# Review of a minibinder against UPF0102 protein BGLCM_1502

The starting design was a 63-residue minibinder that laid its second and third helices against a helix of the Bifidobacterium UPF0102 protein BGLCM_1502. Nothing was measured experimentally; all structures and binding effects were computational predictions.

Target sequence: MADTIPSSPFDATFEQCRRQLASCRLSARDLGSWGEAASACWLRTHGWRIVGHNWHCRYGELDLIALSATDELAFVEIKTRRGCQFGTPIEAVGVTKQTNLRRAAMLWMLEADHHINHVGIRFDVIGVLVHAGRIRFTHVPHAF

Starting binder sequence: SKKRKYRRGDRWFTLEELRERFRRTRTLASAAKYFKGRLEEARRKGDKEELRRVQREVEEFIK

A model of the two together, with the target as the first chain:
């Protein structure tokens, strides 16, 4: 019988992401991966298009690469946390990581196969808080 | 005109125009648009020396 499970978290529906995130048995790596996939689903409901994810280079990894509803190319850092209450601040992206993310973004844009027309670039952060089977997204546009 | 143009969003630019925008602003976005255009041109022409020059300039810019 054909396998109906998505080949990656990024092929999952939002509900599939929520069920995975609600599991208290996820490793930190899997929590992050499902948080990234959930964020992709959430951005799509706001008219965004996901053009890449988990892109690696010598400077690190770009979590999500997306085209905003206004055609801006966004490099989106995803911070997924389990918590006992809402209102916990999103941890800032440190200066060293900001520098490496800008470097990675440049390399991503220069790849021969990345033909994305856009009117500008931006660096965003999405905080994903998982609590009691519920997901809260906090989107920090133009975070740095 | 026969000058090749490169699409950036809703607008089209020559390499000279992208260079001037980069020189004026020096932002990551303007650099990416300009270096991308140079790489596209060099790849189309098979110009390996220009590819290396652009790569070096990119490394210096992001240093």
């Amino acid at each position: 019988m054909a396998d109906t499970i998505p080949s990656s978290p990024f092929d999952a529906t939002f509900e599939q992401c929520r069920r995975q995130l609600a599991s208290c048995r996820l490793s930190a790596r899997d929590l992050g991966s499902w948080g990234e996939a959930a964020s992709a689903c959430w951005l799509r409901t706001h008219g965004w298009r996901i053009v890449g994810h988990n892109w690696h280079c010598r400077y690190g990894e770009l979590d999500l690469i997306a085209l905003s509803a206004t055609d801006e190319l966004a490099f989106v850092e995803i911070k997924t946390r389990r918590g006992c209450q809402f209102g916990t601040p999103i941890e800032a992206v440190g200066v060293t990581k900001q520098t490496n993310l800008r470097r990675a973004a440049m390399l991503w844009m220069l790849e021969a196969d990345h033909h994305i027309n856009h009117v500008g670039i931006r660096f965003d952060v999405i905080g994903v808080l998982v609590h009691a089977g519920r997901i809260r997204f906090t989107h920090v546009p133009h975070a740095f | 005109s026969k000058k090749r143009k490169y699409r950036r969003g809703d607008r089209w630019f020559t390499l000279e125009e992208l260079r001037e925008r980069f020189r004026r602003t020096r932002t990551l976005a303007s650099a990416a648009k300009y270096f991308k255009g140079r790489l596209e041109e060099a790849r189309r022409k098979g110009d390996k020396e220009e590819l290396r020059r652009v790569q070096r300039e990119v490394e210096e810019f992001i240093k």

The binder covered target Met106, Met109 and Leu110 on that helix, and Ile121 and Phe123 on a nearby strand, while its edges met the surrounding loops. Each design mutated the best binder so far, called the parent, and was compared with it.

## Design 1: p.Lys36Asn, p.Leu39Phe, p.Ile62Tyr

Binder Lys36 had hydrogen-bonded to the target backbone and, like Leu39, rested on target Leu110; binder Ile62 had met target Tyr59, Arg103 and Met106. The mutations severely compromised predicted affinity. No reliable pose emerged, and their individual effects could not be separated.

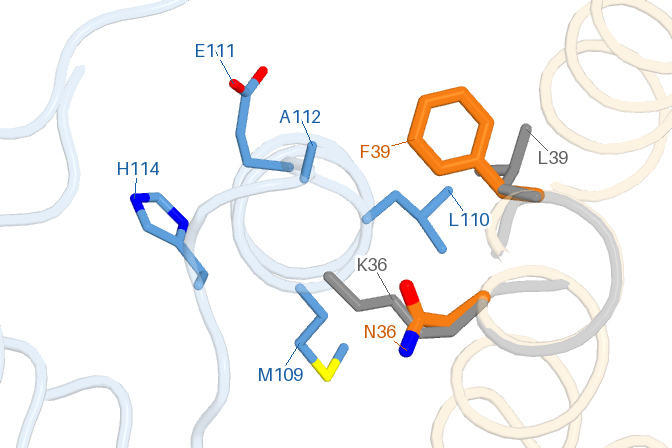
Mutations p.Lys36Asn and p.Leu39Phe overlaid on the parent's pose, with old side chains gray, new ones orange, and target Met109 to Ala112 and His114 blue. These views use one predicted model apiece and draw its polar contacts as dashes; the text goes by what most predictions agree on, which may be fewer bonds.

## Design 2: p.Lys36Pro

In binder helix 2, Lys36 had hydrogen-bonded to the backbone of target Met109, Glu111 and His114. For the proline variant, predicted binding deteriorated sharply. Pro36 still touched target Leu110, but the hydrogen bonds vanished and nearby packing rearranged. Proline cannot donate such bonds and probably also strained the helix.

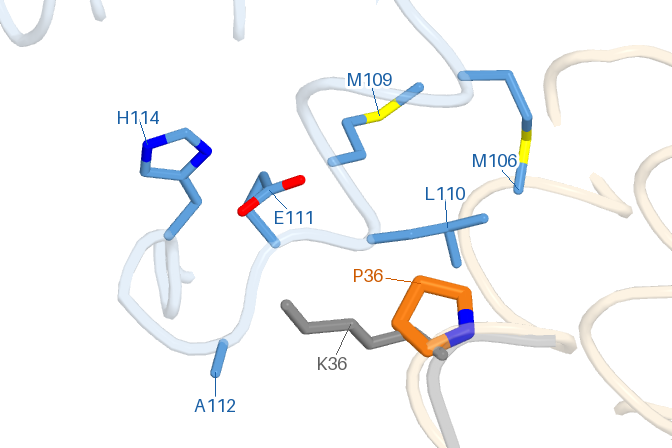
Mutation p.Lys36Pro with target Met109, Leu110, Glu111 and His114.

## Design 3: p.Ala32Tyr

Ala32, in binder helix 2, had sat against target Met106 and Met109. Tyrosine was expected to weaken the complex greatly. The ring met target Met109 and Leu110 in a shifted pose, and binder Lys36 lost its bond to target Glu111. The site was probably too tight for so large a residue.

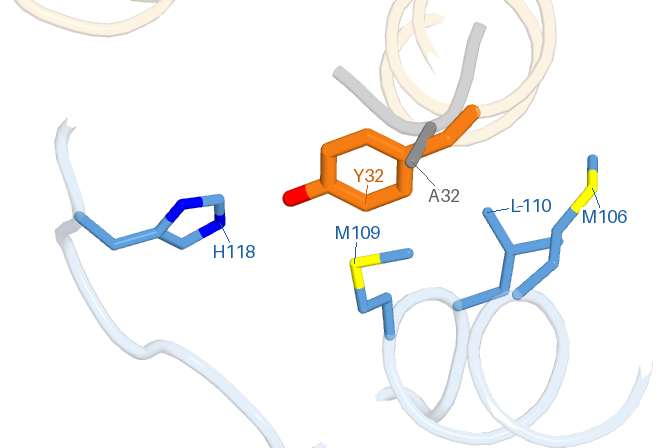
Mutation p.Ala32Tyr with target Met106, Met109, Leu110 and His118.

## Design 4: p.Ala32Gly

This mutation removed the methyl group that had touched target Met106 and Met109. Modelled binding was essentially unaffected, and the parent was retained. Gly32 only grazed target Met106 and Leu110, and binder Ile62 stopped packing against target Arg103. Smallness seemed to matter more here than the methyl contact.

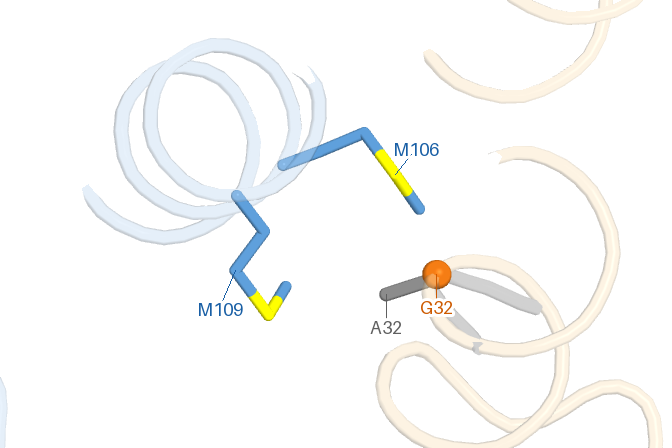
Mutation p.Ala32Gly with target Met106 and Met109.

## Design 5: p.Ala29Gln

Ala29, also in binder helix 2, had touched target Ile121. Once glutamine was in the sequence, predicted affinity was about the same, and the mutation was not kept. Gln29 reached target Gly120 as well as Ile121, suggesting room for a longer side chain but little reward for it.

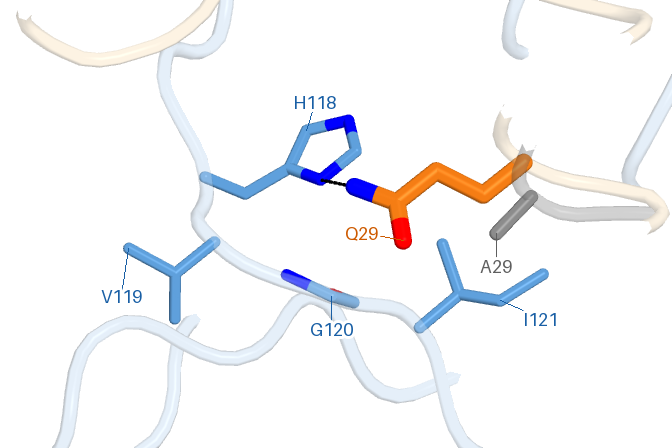
Mutation p.Ala29Gln with target His118 through Ile121.

## Design 6: p.Arg43Gln, p.Glu59Gln, p.Phe61Gly

Binder Arg43 and Phe61 had touched target Ala112 and Met106 respectively, while binder Glu59 had salt-bridged to target Arg58 and hydrogen-bonded to target Tyr59. The computed interface was far worse than the parent's. No pose was dependable. Lost charges or a helix loosened by glycine could each have contributed.

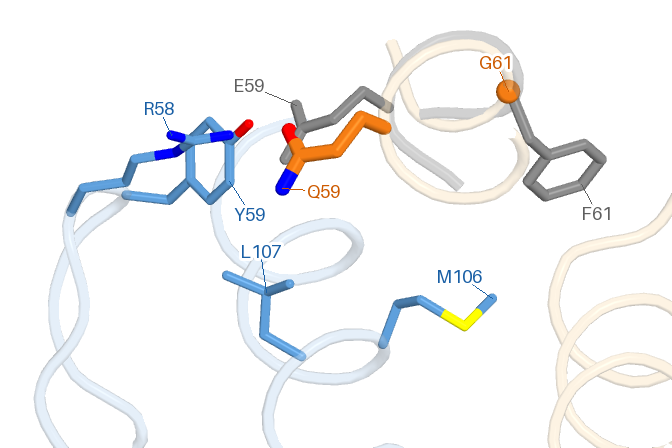
Mutations p.Glu59Gln and p.Phe61Gly with target Arg58, Tyr59, Met106 and Leu107.

## Design 7: p.Leu28Ser, p.Lys33His, p.Phe61Trp

Binder Leu28 had nestled among target Arg102, Met106, Met109, Ile121 and Phe123; binder Lys33 had grazed target His118, and binder Phe61 had met target Met106. The mutations badly compromised predicted affinity. His33 hydrogen-bonded to target His118, but Ser28 and Trp61 made only faint contact. Lost nonpolar packing plausibly outweighed the new bond, though no mutation was isolated.

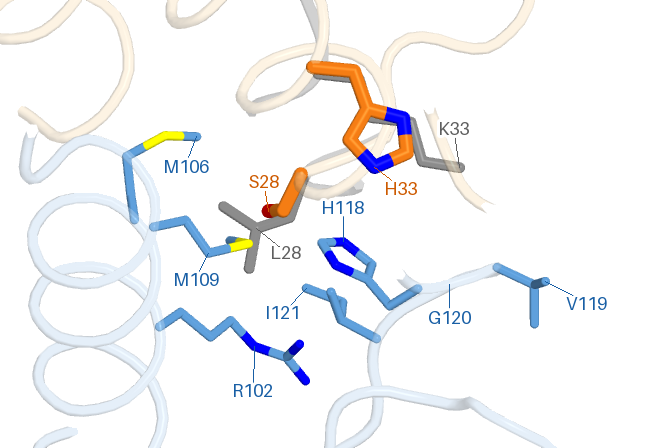
Mutations p.Leu28Ser and p.Lys33His with target Arg102, Met106, Met109, His118 and Ile121.

## Design 8: p.Arg43Asp

Arg43, in binder helix 2, had leaned on target Ala112. For the aspartate variant, modelled binding deteriorated greatly. The binder adopted a different pose, in which Asp43 had no lasting target contact. Charge reversal may have disturbed the binder or its approach, but the one lost contact hardly explained so large an effect.

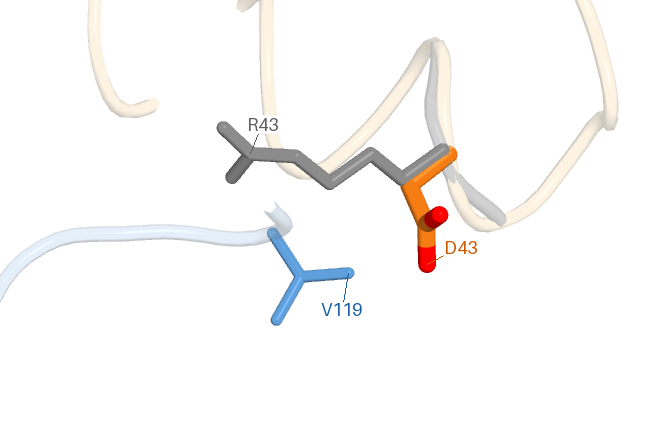
Mutation p.Arg43Asp with target Val119, the parent overlaid on the new pose.

## Design 9: p.Val58Lys

Val58, in binder helix 3, had rested against target Leu110. Lysine was expected to weaken the complex severely. The binder could not be placed with confidence, perhaps because burying a charge against a nonpolar surface is costly.

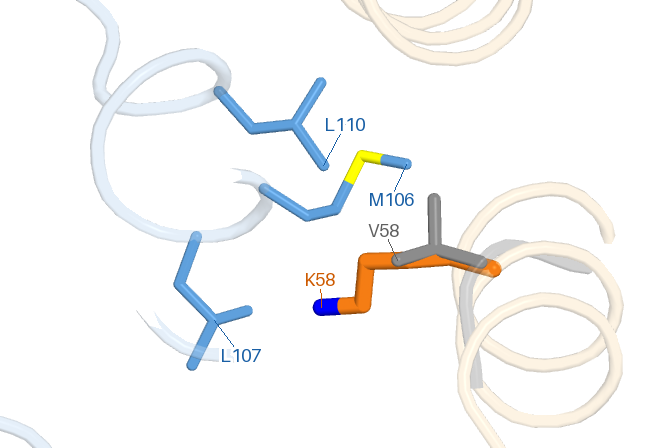
Mutation p.Val58Lys with target Met106, Leu107 and Leu110.

## Design 10: p.Val58Trp

Here an aromatic residue replaced the same valine beside target Leu110. Predicted binding suffered heavily, again without a reliable pose. Nonpolar character alone seemed insufficient: tryptophan and lysine both extend well beyond valine, and the site probably needed something compact.

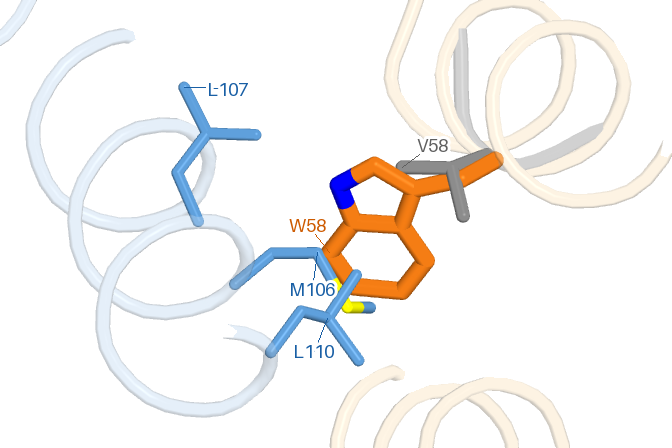
Mutation p.Val58Trp overlaid on the parent's pose, with target Met106, Leu107 and Leu110.

## Design 11: p.Arg7His

Arg7, on the binder's first strand, had lain against target Asn117. With histidine in the sequence, predicted affinity was roughly unchanged, and the parent stayed. His7 hydrogen-bonded to the same asparagine, apparently trading one contact for another of similar worth.

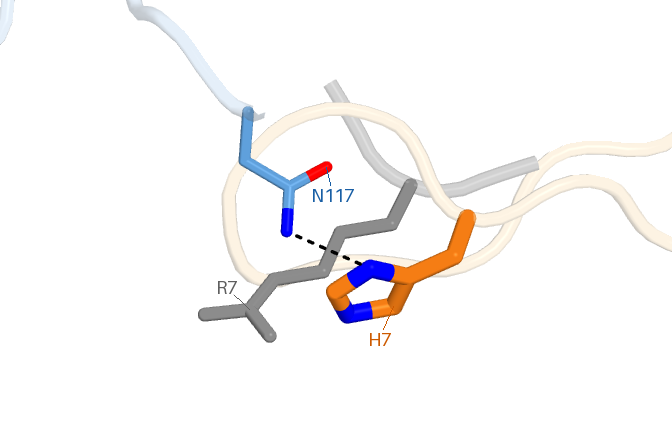
Mutation p.Arg7His with target Asn117.

## Design 12: p.Arg43His, p.Val58Asn, p.Ile62Val

Binder Arg43 and Val58 had touched target Ala112 and Leu110 respectively, and binder Ile62 had met target Tyr59, Arg103 and Met106. The modelled interface was much poorer than the parent's, with no trustworthy pose. Polar Asn58 facing a target leucine was one plausible cause, untested alone.

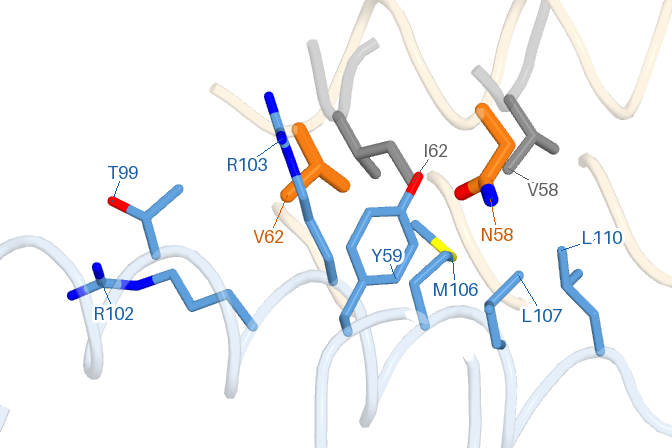
Mutations p.Ile62Val and p.Val58Asn with target Tyr59, Arg103, Met106 and Leu110.

## Design 13: p.Phe35Gln

Phe35, in binder helix 2, had only brushed target Leu110. The mutation boosted predicted affinity, and this design became the parent. Gln35 itself merely skimmed target Met106 and Leu110, but the pose shifted: binder Arg8 reached target Pro141, and binder Asp10 packed against target Ile90 and hydrogen-bonded to its backbone. The benefit was probably indirect, with removal of the ring letting the binder settle differently.

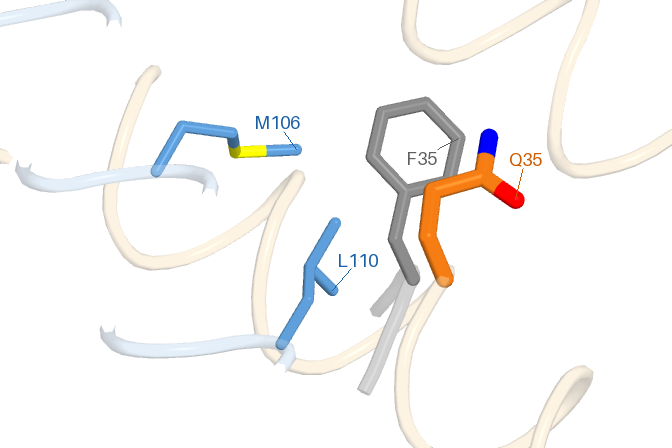
Mutation p.Phe35Gln with target Met106 and Leu110.

## Design 14: p.Arg8Tyr, p.Ser30Asp, p.Gly37Val

Binder Arg8 had touched target Pro141, whereas Ser30 and Gly37, in binder helix 2, had no persistent target contact. For this variant, predicted binding improved, and it became the parent, carrying p.Phe35Gln along.

The pose shifted again. Tyr8 lightly touched target Asn117 and His118, and the backbone of binder Gly9 hydrogen-bonded to both. Binder Leu28 regained target Met109, while binder Asp10 left target Ile90 and Thr138. Asp30 and Val37 stayed off the interface, although replacing glycine may have steadied the helix. No single mutation could be credited.

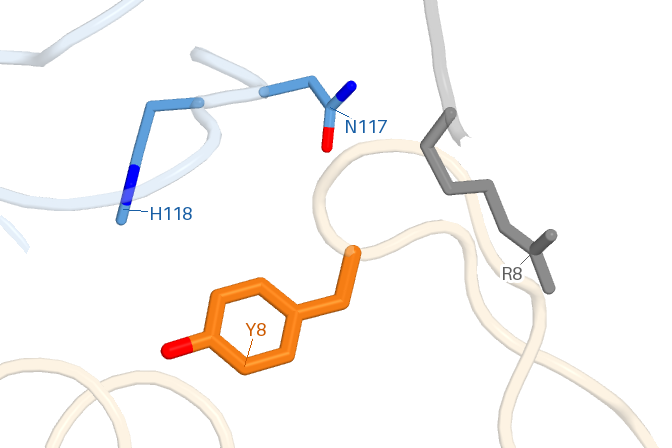
Mutation p.Arg8Tyr with target Asn117 and His118, the earlier binder overlaid on the new pose.

## Design 15: p.Gly9Gln, p.Ala29Gln, p.Ile62Gln

Binder Gly9 had bonded to target Asn117 and His118, Ala29 had touched target Ile121, and Ile62 had met target Tyr59, Arg103 and Met106. The glutamines were expected to weaken the complex drastically. No convincing pose was found. Since p.Ala29Gln had been neutral in the starting design, suspicion fell on losing the flexible loop glycine or the nonpolar isoleucine.

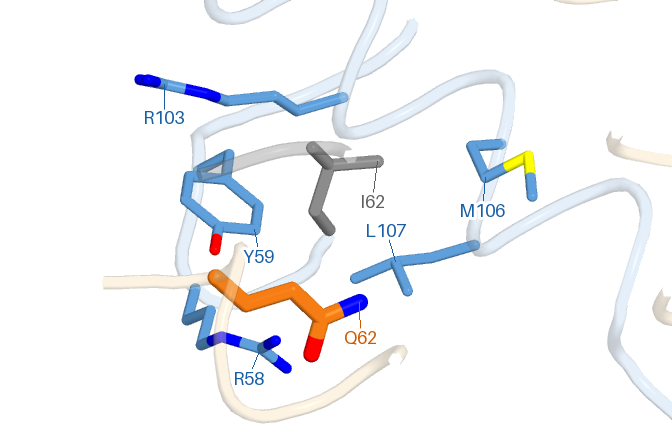
Mutation p.Ile62Gln overlaid on the parent's pose, with target Tyr59, Arg103 and Met106.

## Design 16: p.Leu28Ala, p.Val58Asn, p.Glu59Asp

Binder Leu28 had bridged the target's helix and strand, Val58 had covered target Met106 and Leu110, and Glu59 had paired with target Arg58. Computed binding suffered greatly, and the pose was uncertain. Reducing nonpolar surface at two packing sites probably contributed, but the mutations were not separated.

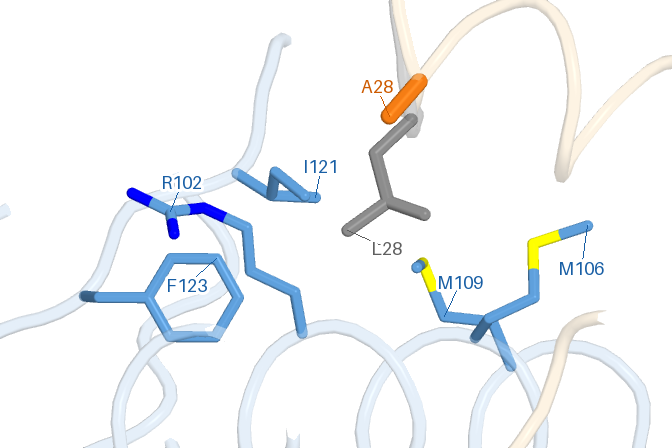
Mutation p.Leu28Ala overlaid on the parent's pose, with target Arg102, Met106, Met109, Ile121 and Phe123.

## Design 17: p.Tyr8Arg, p.Arg43Ala, p.Ile62Val

Binder Tyr8 had grazed target Asn117 and His118, Arg43 had brushed target Ala112, and Ile62 had met target Tyr59, Arg103 and Met106. Once these mutations were in place, predicted affinity was far lower. Arg8 skimmed target Asn117 through Gly120, Ala43 made no steady contact, and Val62 kept the isoleucine's partners. These modest contact changes did not explain the loss.

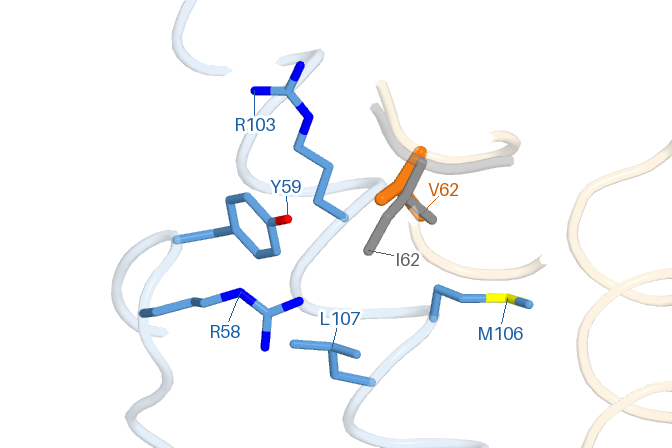
Mutation p.Ile62Val with target Tyr59, Arg103 and Met106.

## Design 18: p.Ala29Val, p.Arg43Gln, p.Glu59Asp

Binder Ala29 had touched target Ile121, Arg43 had grazed target Ala112, and Glu59 had salt-bridged to target Arg58. The predicted interface fell far below the parent's. Val29 and Asp59 preserved their contacts, but Gln43 had no stable partner and binder Leu28 lost target Phe123. Looser packing may have contributed, though the responsible mutation remained unclear.

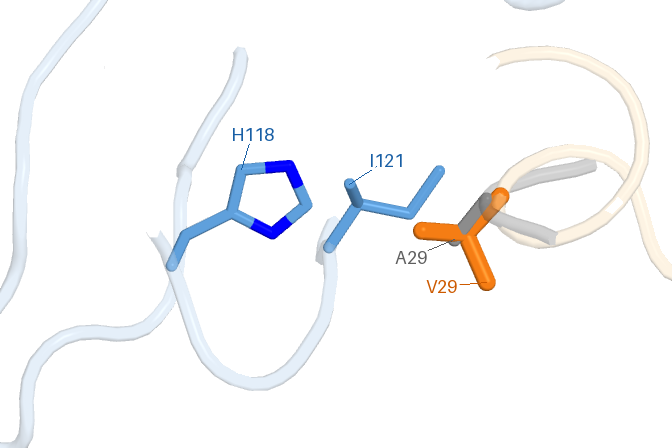
Mutation p.Ala29Val with target His118 and Ile121.

## Design 19: p.Leu28Phe, p.Ala32Tyr, p.Arg43Lys

Binder Leu28 had spanned the target's helix and strand, Ala32 had sat against target Met106 and Met109, and Arg43 had brushed target Ala112. The mutations compromised predicted affinity, and the parent was retained.

Phe28 kept the leucine's partners except target Met109, Tyr32 added target Ile121, and Lys43 lacked steady contact. The pose shifted, moving binder Gly9's backbone bonding from target Asn117 and His118 to Val119. The added bulk probably displaced the binder, as tyrosine alone had appeared to do in design 3.

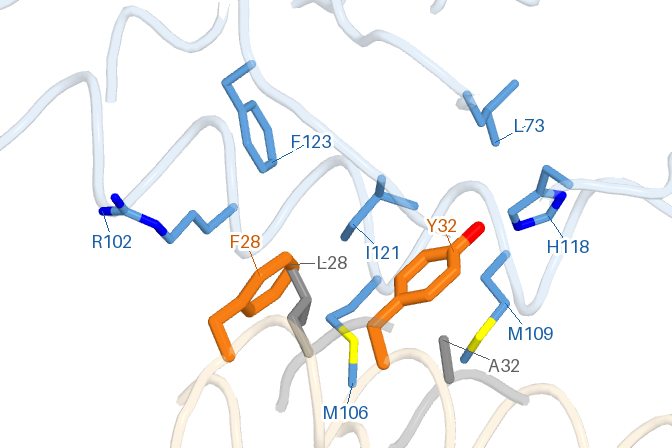
Mutations p.Leu28Phe and p.Ala32Tyr with target Arg102, Met106, Met109, Ile121 and Phe123.

## The resulting binder

Design 14 was best overall, carrying p.Arg8Tyr, p.Ser30Asp, p.Phe35Gln and p.Gly37Val. Its predicted binding was far better than the starting design's, and its interface was modelled with confidence.

Final binder sequence: SKKRKYRYGDRWFTLEELRERFRRTRTLADAAKYQKVRLEEARRKGDKEELRRVQREVEEFIK

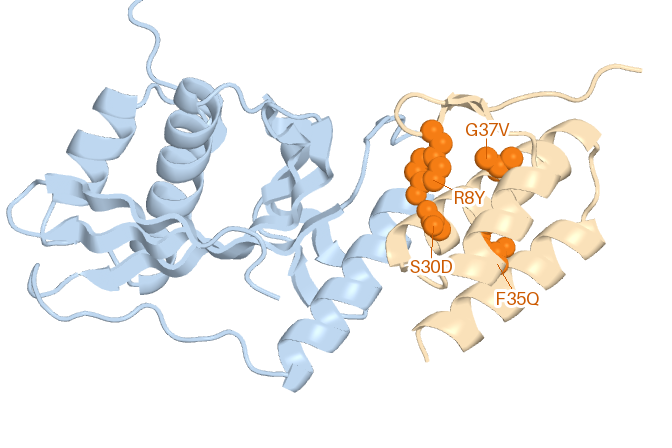
The final complex, with the target pale blue, the binder pale orange and side chains differing from the start as orange spheres.

## What the target wanted from a binder

The predictions favored aliphatic residues at binder Leu28, Val58 and Ile62, covering the nonpolar surface around target Met106 and Leu110, with alanine or glycine at binder position 32. Around that core, they favored binder Lys36 bonding to the target backbone, Glu59 pairing with target Arg58, and Gly9 against target Asn117 and His118. Single mutations supported the preferences at binder positions 32, 36 and 58; the others rested on contacts and combined mutations. Binder Arg43 also appeared worth keeping, since every design replacing it fared worse despite its limited contact.

The predictions disfavored a large ring at binder position 32, proline at 36, aspartate at 43, and long or bulky residues at 58. Histidine at 7 and glutamine at 29 were tolerated without benefit. The predicted gains came from preserving the central contacts and changing the binder's margins, with Gln35 alone and then Tyr8, Asp30 and Val37 together.